Client: The target is phosphohistidine phosphatase from Acetobacterium.
Target sequence: MELLLVRHGTAEEKSTKKPDRERRLTPAGILQLEQDMPYLADYLKGKKKVNLWSSGMDRAIETALIIKELGEIPDIEYFDFIETGDFYELEQSIKKMDTDSTIIIVGHEPHLSQWSYLLSRKYLDLKKGSVVVFEIYQTEKLAGEILWSAKPGKYKDILIDSKK
Starting binder: NDEERKREFKRLFIEAVEEVEREFSELSSGSSSSESSKELLYRLMLRLFNKQFNILLRQYEDVFD

A model of the two together, with the target as the first chain:
Amino acid sequence: MELLLVRHGTAEEKSTKKPDRERRLTPAGILQLEQDMPYLADYLKGKKKVNLWSSGMDRAIETALIIKELGEIPDIEYFDFIETGDFYELEQSIKKMDTDSTIIIVGHEPHLSQWSYLLSRKYLDLKKGSVVVFEIYQTEKLAGEILWSAKPGKYKDILIDSKK
Amino acid sequence: NDEERKREFKRLFIEAVEEVEREFSELSSGSSSSESSKELLYRLMLRLFNKQFNILLRQYEDVFD
């Protein structure tokens, strides 16, 4: 089982004039994702039972839609625990999945960094538009190892390493 | 500044996880409890930790997203 944690792309700044949930990706954020996500989509071509999970916040939905289209993924599933960072609910949701599944989660900081620590004892600070990829070796007490990670503009480099 | 507050938050989170794991180890060591009972205890402790830590997160929300 592989678990991919994706932080949503660059979004509008926080403002008292707009609900936080409604903040959208900036044009620059969309462009950067469109440059990077084709490489993620290439990585996904060899994977089985690809599932795309997302936060219900607009910036995460927009990021997930780019991944969905480029990866030719049928559907996006939405979970409240991706917004709240509830690791127990993550464990329960992953436990229901087949052991050969690939799961992509589009979410937020600090939750993704916290989950990285809970999974692997490595606290990874994720930039907007970054990904960290885990091999999950235990689902009853969720645990995994980092396979690789990519920052914006560096997704092209995963093709060299992932072909091994 | 925001970066110092992010580092403080990270430190507090790691310390809290380590404390929960230490407490679980102490409570489950030497016990005749079944593996299913120990797993249930761990999950309850982790769930309580998550709820308490989300309260702390509200104090730091302004430095994230």
């Amino acid at each position: 089982m592989e678990l991919l944690l994706v932080r949503h792309g660059t979004a509008e700044e926080k403002s008292t004039k707009k609900p936080d949930r409604e903040r959208r990706l900036t044009p620059a954020g969309i462009l950067q994702l469109e440059q990077d996500m084709p490489y993620l989509a290439d990585y996904l071509k060899g994977k089985k039972k690809v599932n795309l999970w997302s936060s219900g916040m607009d910036r995460a939905i927009e990021t997930a839609l780019i991944i969905k289209e480029l990866g030719e993924i049928p559907d996006i599933e939405y979970f409240d625990f991706i917004e709240t960072g509830d690791f127990y609910e993550l464990e329960q949701s992953i436990k229901k999945m087949d052991t050969d599944s690939t799961i992509i989660i589009v979410g937020h900081e600090p939750h993704l960094s916290q989950w990285s620590y809970l999974l692997s004892r490595k606290y990874l600070d994720l930039k907007k538009g970054s990904v960290v990829v885990f091999e999950i070796y235990q689902t009853e007490k969720l645990a995994g190892e980092i396979l690789w990670s990519a920052k914006p503009g560096k997704y092209k480099d995963i093709l060299i390493d992932s072909k091994k | 500044n925001d970066e110092e507050r992010k580092r403080e938050f990270k430190r507090l989170f790691i310390e809290a996880v380590e404390e929960v794991e230490r407490e679980f180890s102490e409570l489950s060591s030497g016990s005749s409890s079944s593996e299913s009972s120990k797993e249930l205890l761990y999950r309850l402790m982790l769930r309580l930790f998550n709820k308490q830590f989300n309260i702390l997160l509200r104090q730091y929300e302004d430095v994230f997203d």

Consultant: Everything here is computed: a structure prediction model supplies the complexes and its view of the interface decides each verdict, so no assay stands behind them and real binding is unknown.

Client: Suppose someone swaps in F13->W and N54->D. Is that an upgrade for binding?

Consultant: Yes, a predicted upgrade, and both swaps enter the baseline. Binder residue 13, on helix 1, packs on the target's Q114, Y117, L118 and Y123 as either F or W. On helix 2, N54 only grazes target T84, and D54 has no steady contact. V17 even loses its packing on Y117 and L118, so the contacts don't explain the gain.

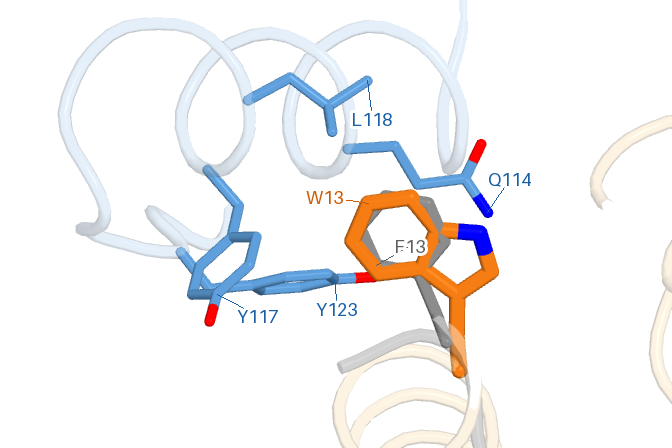
F13->W on the binder, old side chain gray and new one orange, with the target's Q114, Y117, L118 and Y123 in blue. Each close-up shows one of several predicted models, with close polar atoms joined by dashes; the text follows the consensus of the predictions, so the two can differ.

Client: Does pairing L40->F with R47->I hurt the binder's binding?

Consultant: Yes, it is predicted to hurt binding, so the baseline stays. Both sit on helix 2. Residue 40 has no steady target contact before or after. R47 forms salt bridges with the target's D86 and E89 and packs on Y88 and E89; I47 keeps none of this. Isoleucine has no charge to offer those acids, which probably contributes.

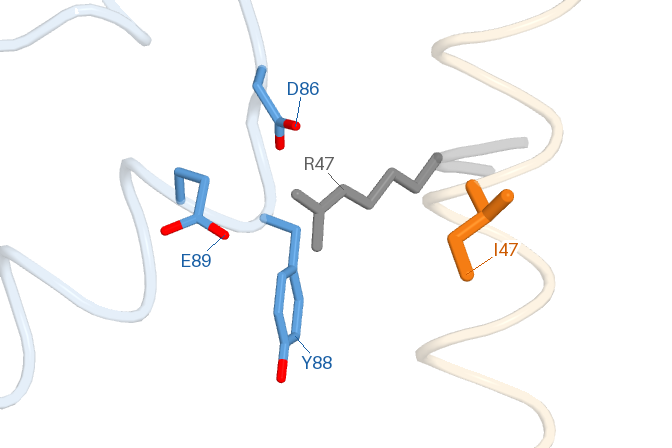
R47->I on the binder, with the target's D86, Y88 and E89.

Client: Sort F24->Y, F49->I and D65->S into one of three bins: stronger binder, weaker binder, or no change.

Consultant: Stronger binder, by prediction, and all three swaps are kept. Residues 24 and 49, on helices 1 and 2, show no steady target contact either way. In the C-terminal tail, D65 has a salt bridge with target R59 and hydrogen bonds to H8 and H108. S65 gives those up, packs on K14 and makes a backbone hydrogen bond to K128. Elsewhere, N50 and D54 gain hydrogen bonds to T84's backbone and to H111. Those may help, but the contacts don't settle the cause.

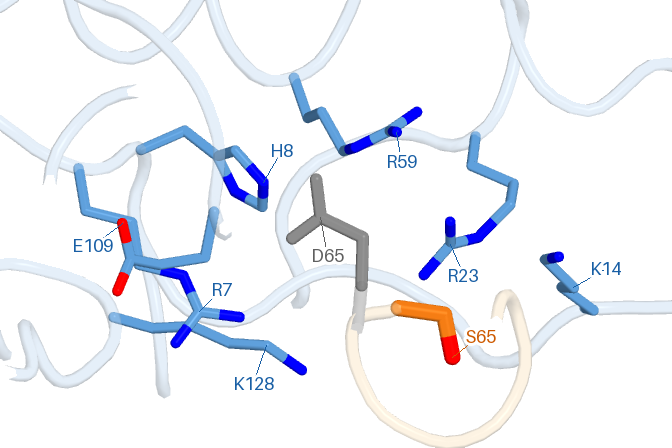
D65->S on the binder, with target residues including H8, K14, R23, R59 and K128.

Client: Briefly: K6->E with S65->Y, and binding?

Consultant: Impairs it badly, the model predicts; neither swap is kept. On helix 1, K6 has a salt bridge with target D125, whereas E6 puts a like charge beside it. That repulsion is a plausible part of the trouble, even though nearby K10 picks up a salt bridge with D125. Y65 trades the K14 and K128 contacts for a side-chain hydrogen bond to H111 and a backbone one to R23. The two effects can't be separated.

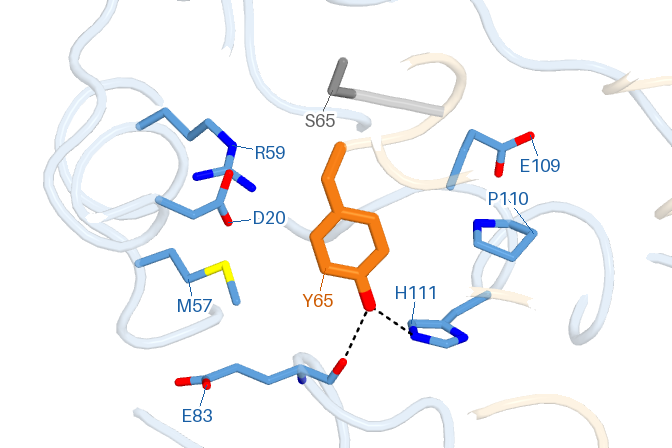
S65->Y on the binder, with target residues including R59, E109, P110 and H111.

Client: Suppose someone swaps in E18->D and E61->K. Is that an upgrade?

Consultant: No, a predicted downgrade, and the baseline stands. On helix 1, D18 keeps E18's hydrogen bond to target Y117. Near the end of helix 2, E61 has a salt bridge with target K14, and K61 hardly meets it. Placing two positive charges near each other likely costs something. R43 and R47 also lose their salt bridges with the target's acids, so the blame may be shared.

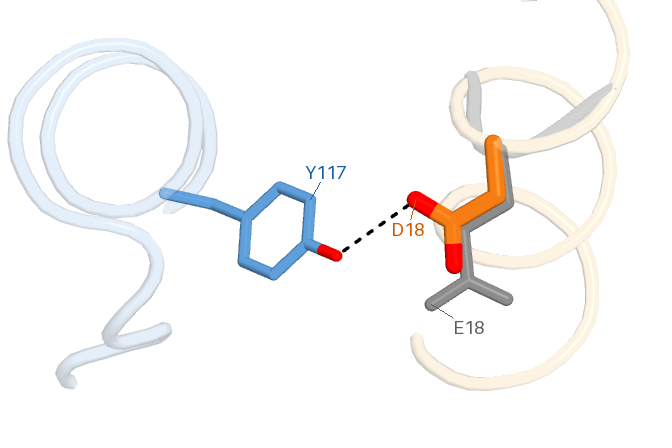
E18->D on the binder, with the target's Y117.

Client: Do Y42->L and E61->A together hurt the binder's binding?

Consultant: Yes, they are predicted to hurt it, so both are dropped. Y42, on helix 2, packs on target K141, and the smaller L42 only brushes it. A61 cannot replace E61's salt bridge with K14, since alanine is uncharged. D54 loses its hydrogen bond to H111 as well. Lost contact and lost charge both fit the result, but the pair doesn't say which matters more.

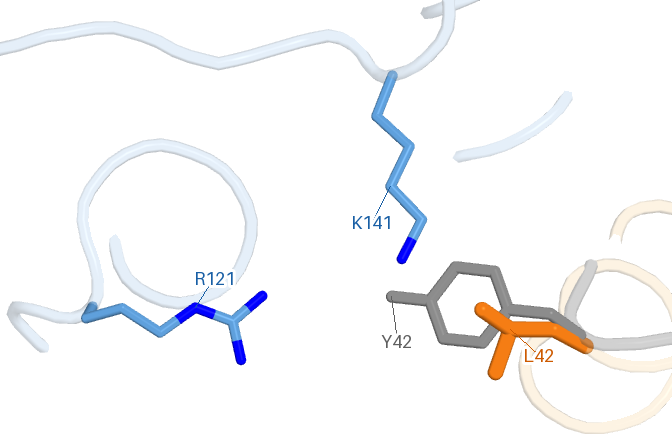
Y42->L on the binder, with the target's R121 and K141.

Client: Sort V17->F, E18->D and E39->A: stronger, weaker, or no change?

Consultant: Weaker binder, by prediction; the baseline is unchanged. V17, on helix 1, lightly touches the target's Y117, L118 and R121, while F17 packs properly on Y117 and L118. D18 again keeps the hydrogen bond to Y117. On helix 2, E39's light touch on E140 and K141 disappears with alanine. More packing at 17 comes with a worse verdict, and the contacts don't explain why.

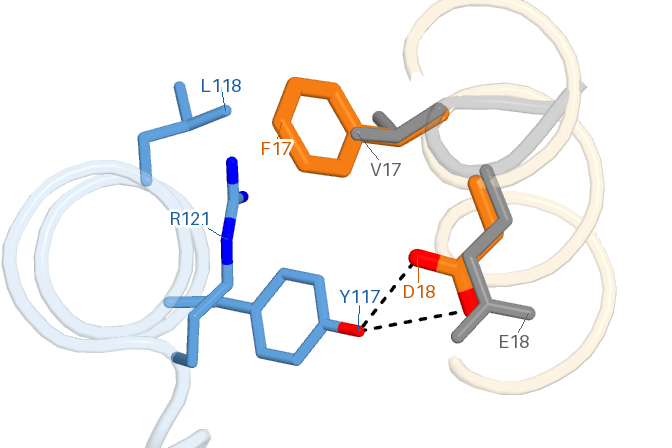
V17->F and E18->D on the binder, with the target's Y117, L118 and R121.

Client: Briefly: W13->F, R43->E, R47->H and S65->D together, and binding?

Consultant: Improves it, the model predicts, and all four join the baseline. F13 still packs on the target's Q114, Y117 and Y123, though no longer on L118. E43 gives up R43's salt bridge with E91 and its hydrogen bond to E140's backbone, and H47 gives up R47's salt bridges with D86 and E89, yet both still pack on Y88. D65 gains a salt bridge with K128, and V17 packs on Y117 and L118 again. Those gains may outweigh the losses, but no single swap can take the credit.

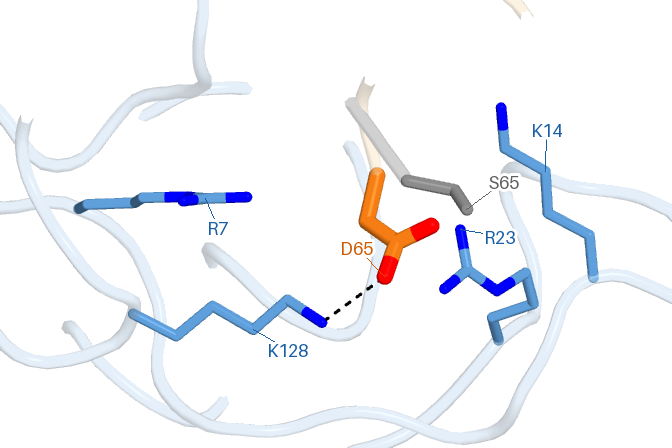
S65->D on the binder, with the target's R7, K14, R23 and K128.

Client: Suppose someone swaps in F53->G and D65->S. Is that an upgrade?

Consultant: Yes, a predicted upgrade, and both are carried forward. F53, on helix 2, packs on the target's P110, H111 and Q114; G53 has no side chain and only skims Q114. S65 swaps D65's salt bridge with K128 for a hydrogen bond to it, and its backbone bonds to R23. Losing an aromatic contact would usually look costly, so the contacts leave this gain unexplained.

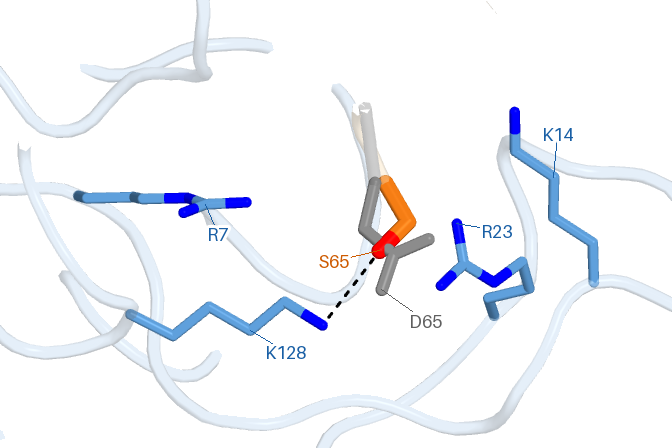
D65->S on the binder, with the target's R7, K14, R23 and K128.

Client: Do K6->E, D54->E and F64->S hurt the binder's binding?

Consultant: Yes, severely, by prediction, and none is kept. The model can no longer place the binder with confidence, so there are no new contacts to compare. In the baseline, K6 has no steady contact and D54 only grazes T84. F64, in the tail, packs on the target's E109 and P110, and its backbone bonds to K14. Small, polar serine probably can't replace that aromatic packing, though the swaps were only tried together.

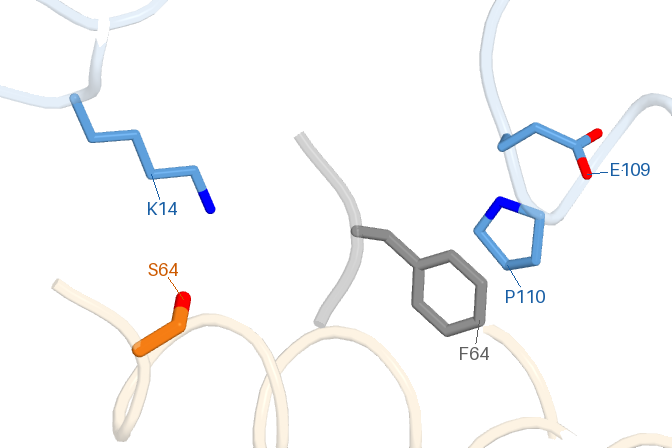
F64->S laid onto the earlier design's pose, with the target's K14, E109 and P110.

Client: Sort F13->S with Y24->Q: stronger, weaker, or no change?

Consultant: Weaker binder, and by a wide predicted margin; the baseline holds. Again the placement is lost. F13 packs on the target's Q114, L118 and Y123, and Y24, also on helix 1, hydrogen-bonds to K141. Serine is too small and polar to fill phenylalanine's place, which is a likely factor, with Q24's share unknown.

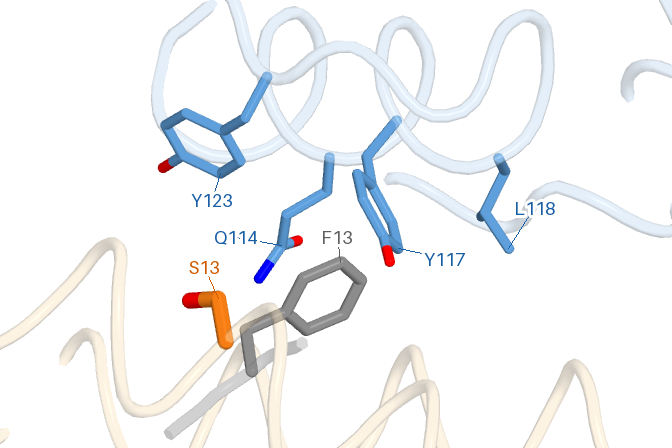
F13->S on the binder, with the target's Q114, Y117, L118 and Y123.

Client: Briefly: E21->Q, Y42->W and H47->M, and binding?

Consultant: Impairs it, the model predicts, so the baseline stays. On helix 1, Q21 keeps a hydrogen bond to target R121 but not E21's salt bridge. W42 holds the same contacts as Y42, a hydrogen bond to E91 and packing on E91 and K141. M47 loses H47's packing on Y88. The lost charge pairing and the lost aromatic contact are both reasonable suspects.

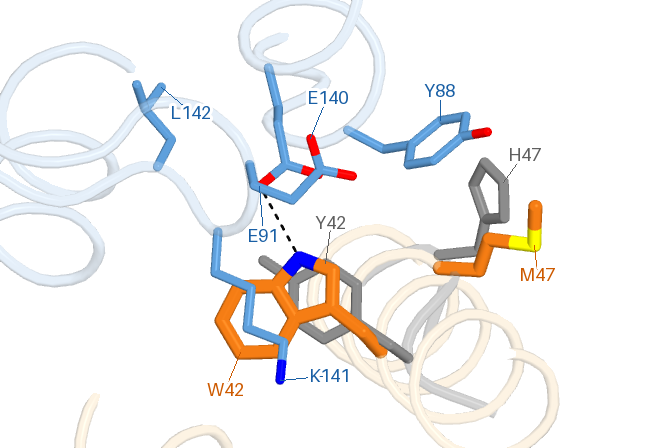
Y42->W and H47->M on the binder, with target residues including Y88, E91 and K141.

Client: Suppose someone swaps in E18->L, L46->M and I49->V. Is that an upgrade?

Consultant: No, a large predicted downgrade, with the binder's placement lost; all three are dropped. In the baseline, E18 barely reaches target Y117, L46 packs on F87 and Y88, and I49 packs on L118. The swaps at 46 and 49 keep nonpolar side chains, so the contacts alone don't explain so large a drop.

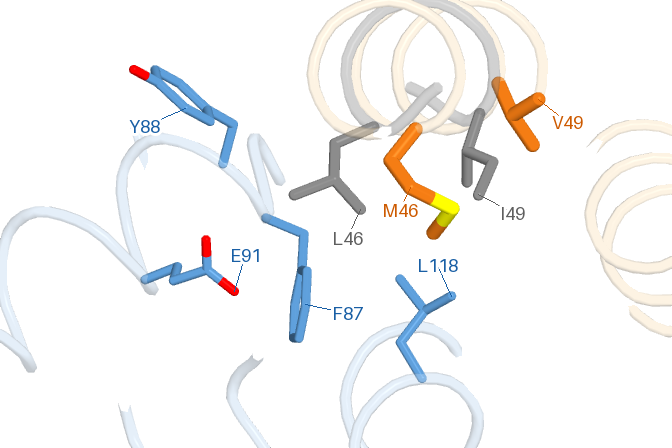
L46->M and I49->V laid onto the earlier design's pose, with the target's F87, Y88, E91 and L118.

Client: Do F9->H, V17->K and H47->W hurt the binder's binding?

Consultant: Yes, heavily, by prediction, and the baseline stays. No trustworthy placement remains. F9, on helix 1, packs on the target's P110 and Q114, V17 on Y117 and L118, and H47 on Y88. Putting a charged lysine where valine meets largely nonpolar side chains is a likely problem, but the other two swaps may matter as much.

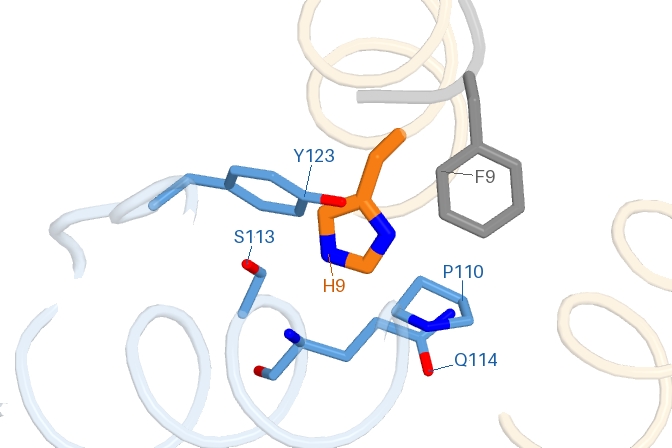
F9->H laid onto the earlier design's pose, with the target's P110, S113, Q114 and Y123.

Client: Sort I14->M, E21->W, E43->V and H47->M: stronger, weaker, or no change?

Consultant: Weaker binder, again by a large predicted margin, and nothing is kept. The model loses confidence in where the binder sits. I14 packs on the target's Y117 and Y123, E21 has a salt bridge with R121, and E43 and H47 pack on Y88. Tryptophan can't supply E21's negative charge, which may be part of the cause; four swaps at once hide the rest.

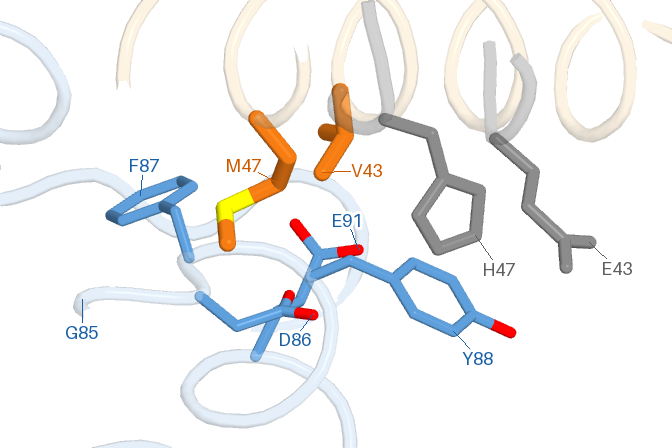
E43->V and H47->M laid onto the earlier design's pose, with the target's G85, D86, F87, Y88 and E91.

Client: Briefly: F13->Y, Y42->M and F64->M, and binding?

Consultant: Impairs it badly, the model predicts, and the baseline stands. Confident placement is lost once more. F13 packs on Q114, L118 and Y123, Y42 hydrogen-bonds to E91, and F64 packs on E109 and P110. Methionine lacks both the aromatic ring and tyrosine's hydroxyl, so the swaps at 42 and 64 plausibly hurt, but none is isolated.

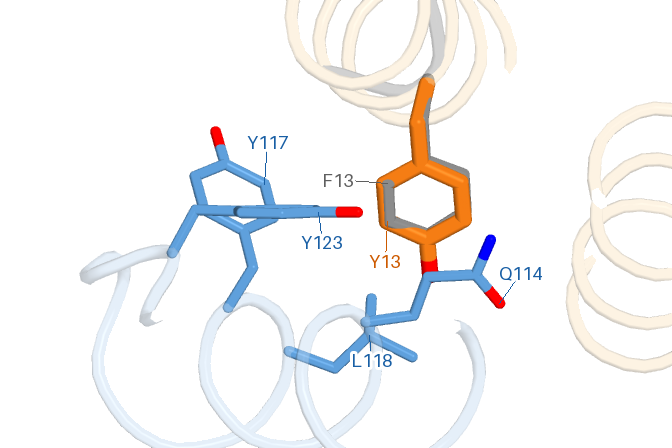
F13->Y on the binder, with the target's Q114, Y117, L118 and Y123.

Client: Which design is the overall best?

Consultant: The baseline set by F53->G with D65->S, predicted to be far better than the start.
Final binder: NDEERKREFKRLFIEAVEEVEREYSELSSGSSSSESSKELLYELMLHLINKQGDILLRQYEDVFS

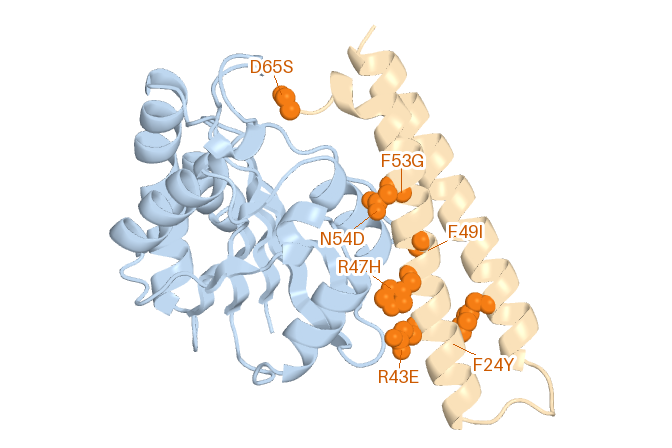
The whole final complex, target pale blue and binder pale orange, with side chains that differ from the start as orange spheres.

Client: So what does this target want from a binder?

Consultant: The predictions favor a nonpolar face on helix 1: F9, F13, I14 and V17 against the target's P110, Q114, Y117, L118 and Y123. At 13, both F and W appear in improved designs, while S and Y appear only in failed groups. At 17, valine looks safest, since F and K both came with losses.

Around that face, charge should match. E21 suits target R121, and E61 is worth keeping near K14. K6->E is best avoided, having appeared in two heavy losses.

On helix 2, Y42 is favored beside E91 and K141, as L, W and M all came in weaker groups. L46 and H47 pack near Y88; at 47, I, M and W all came with losses. Position 43 tolerates R or E, but V fell in a failed group. In the tail, F64 should stay aromatic against E109 and P110, while 65 accepts S or D, with Y a poor prospect.

Most swaps were tried in groups, so these are leanings rather than rules. A good contact list is no guarantee either: F53->G gives up packing within an improved pair.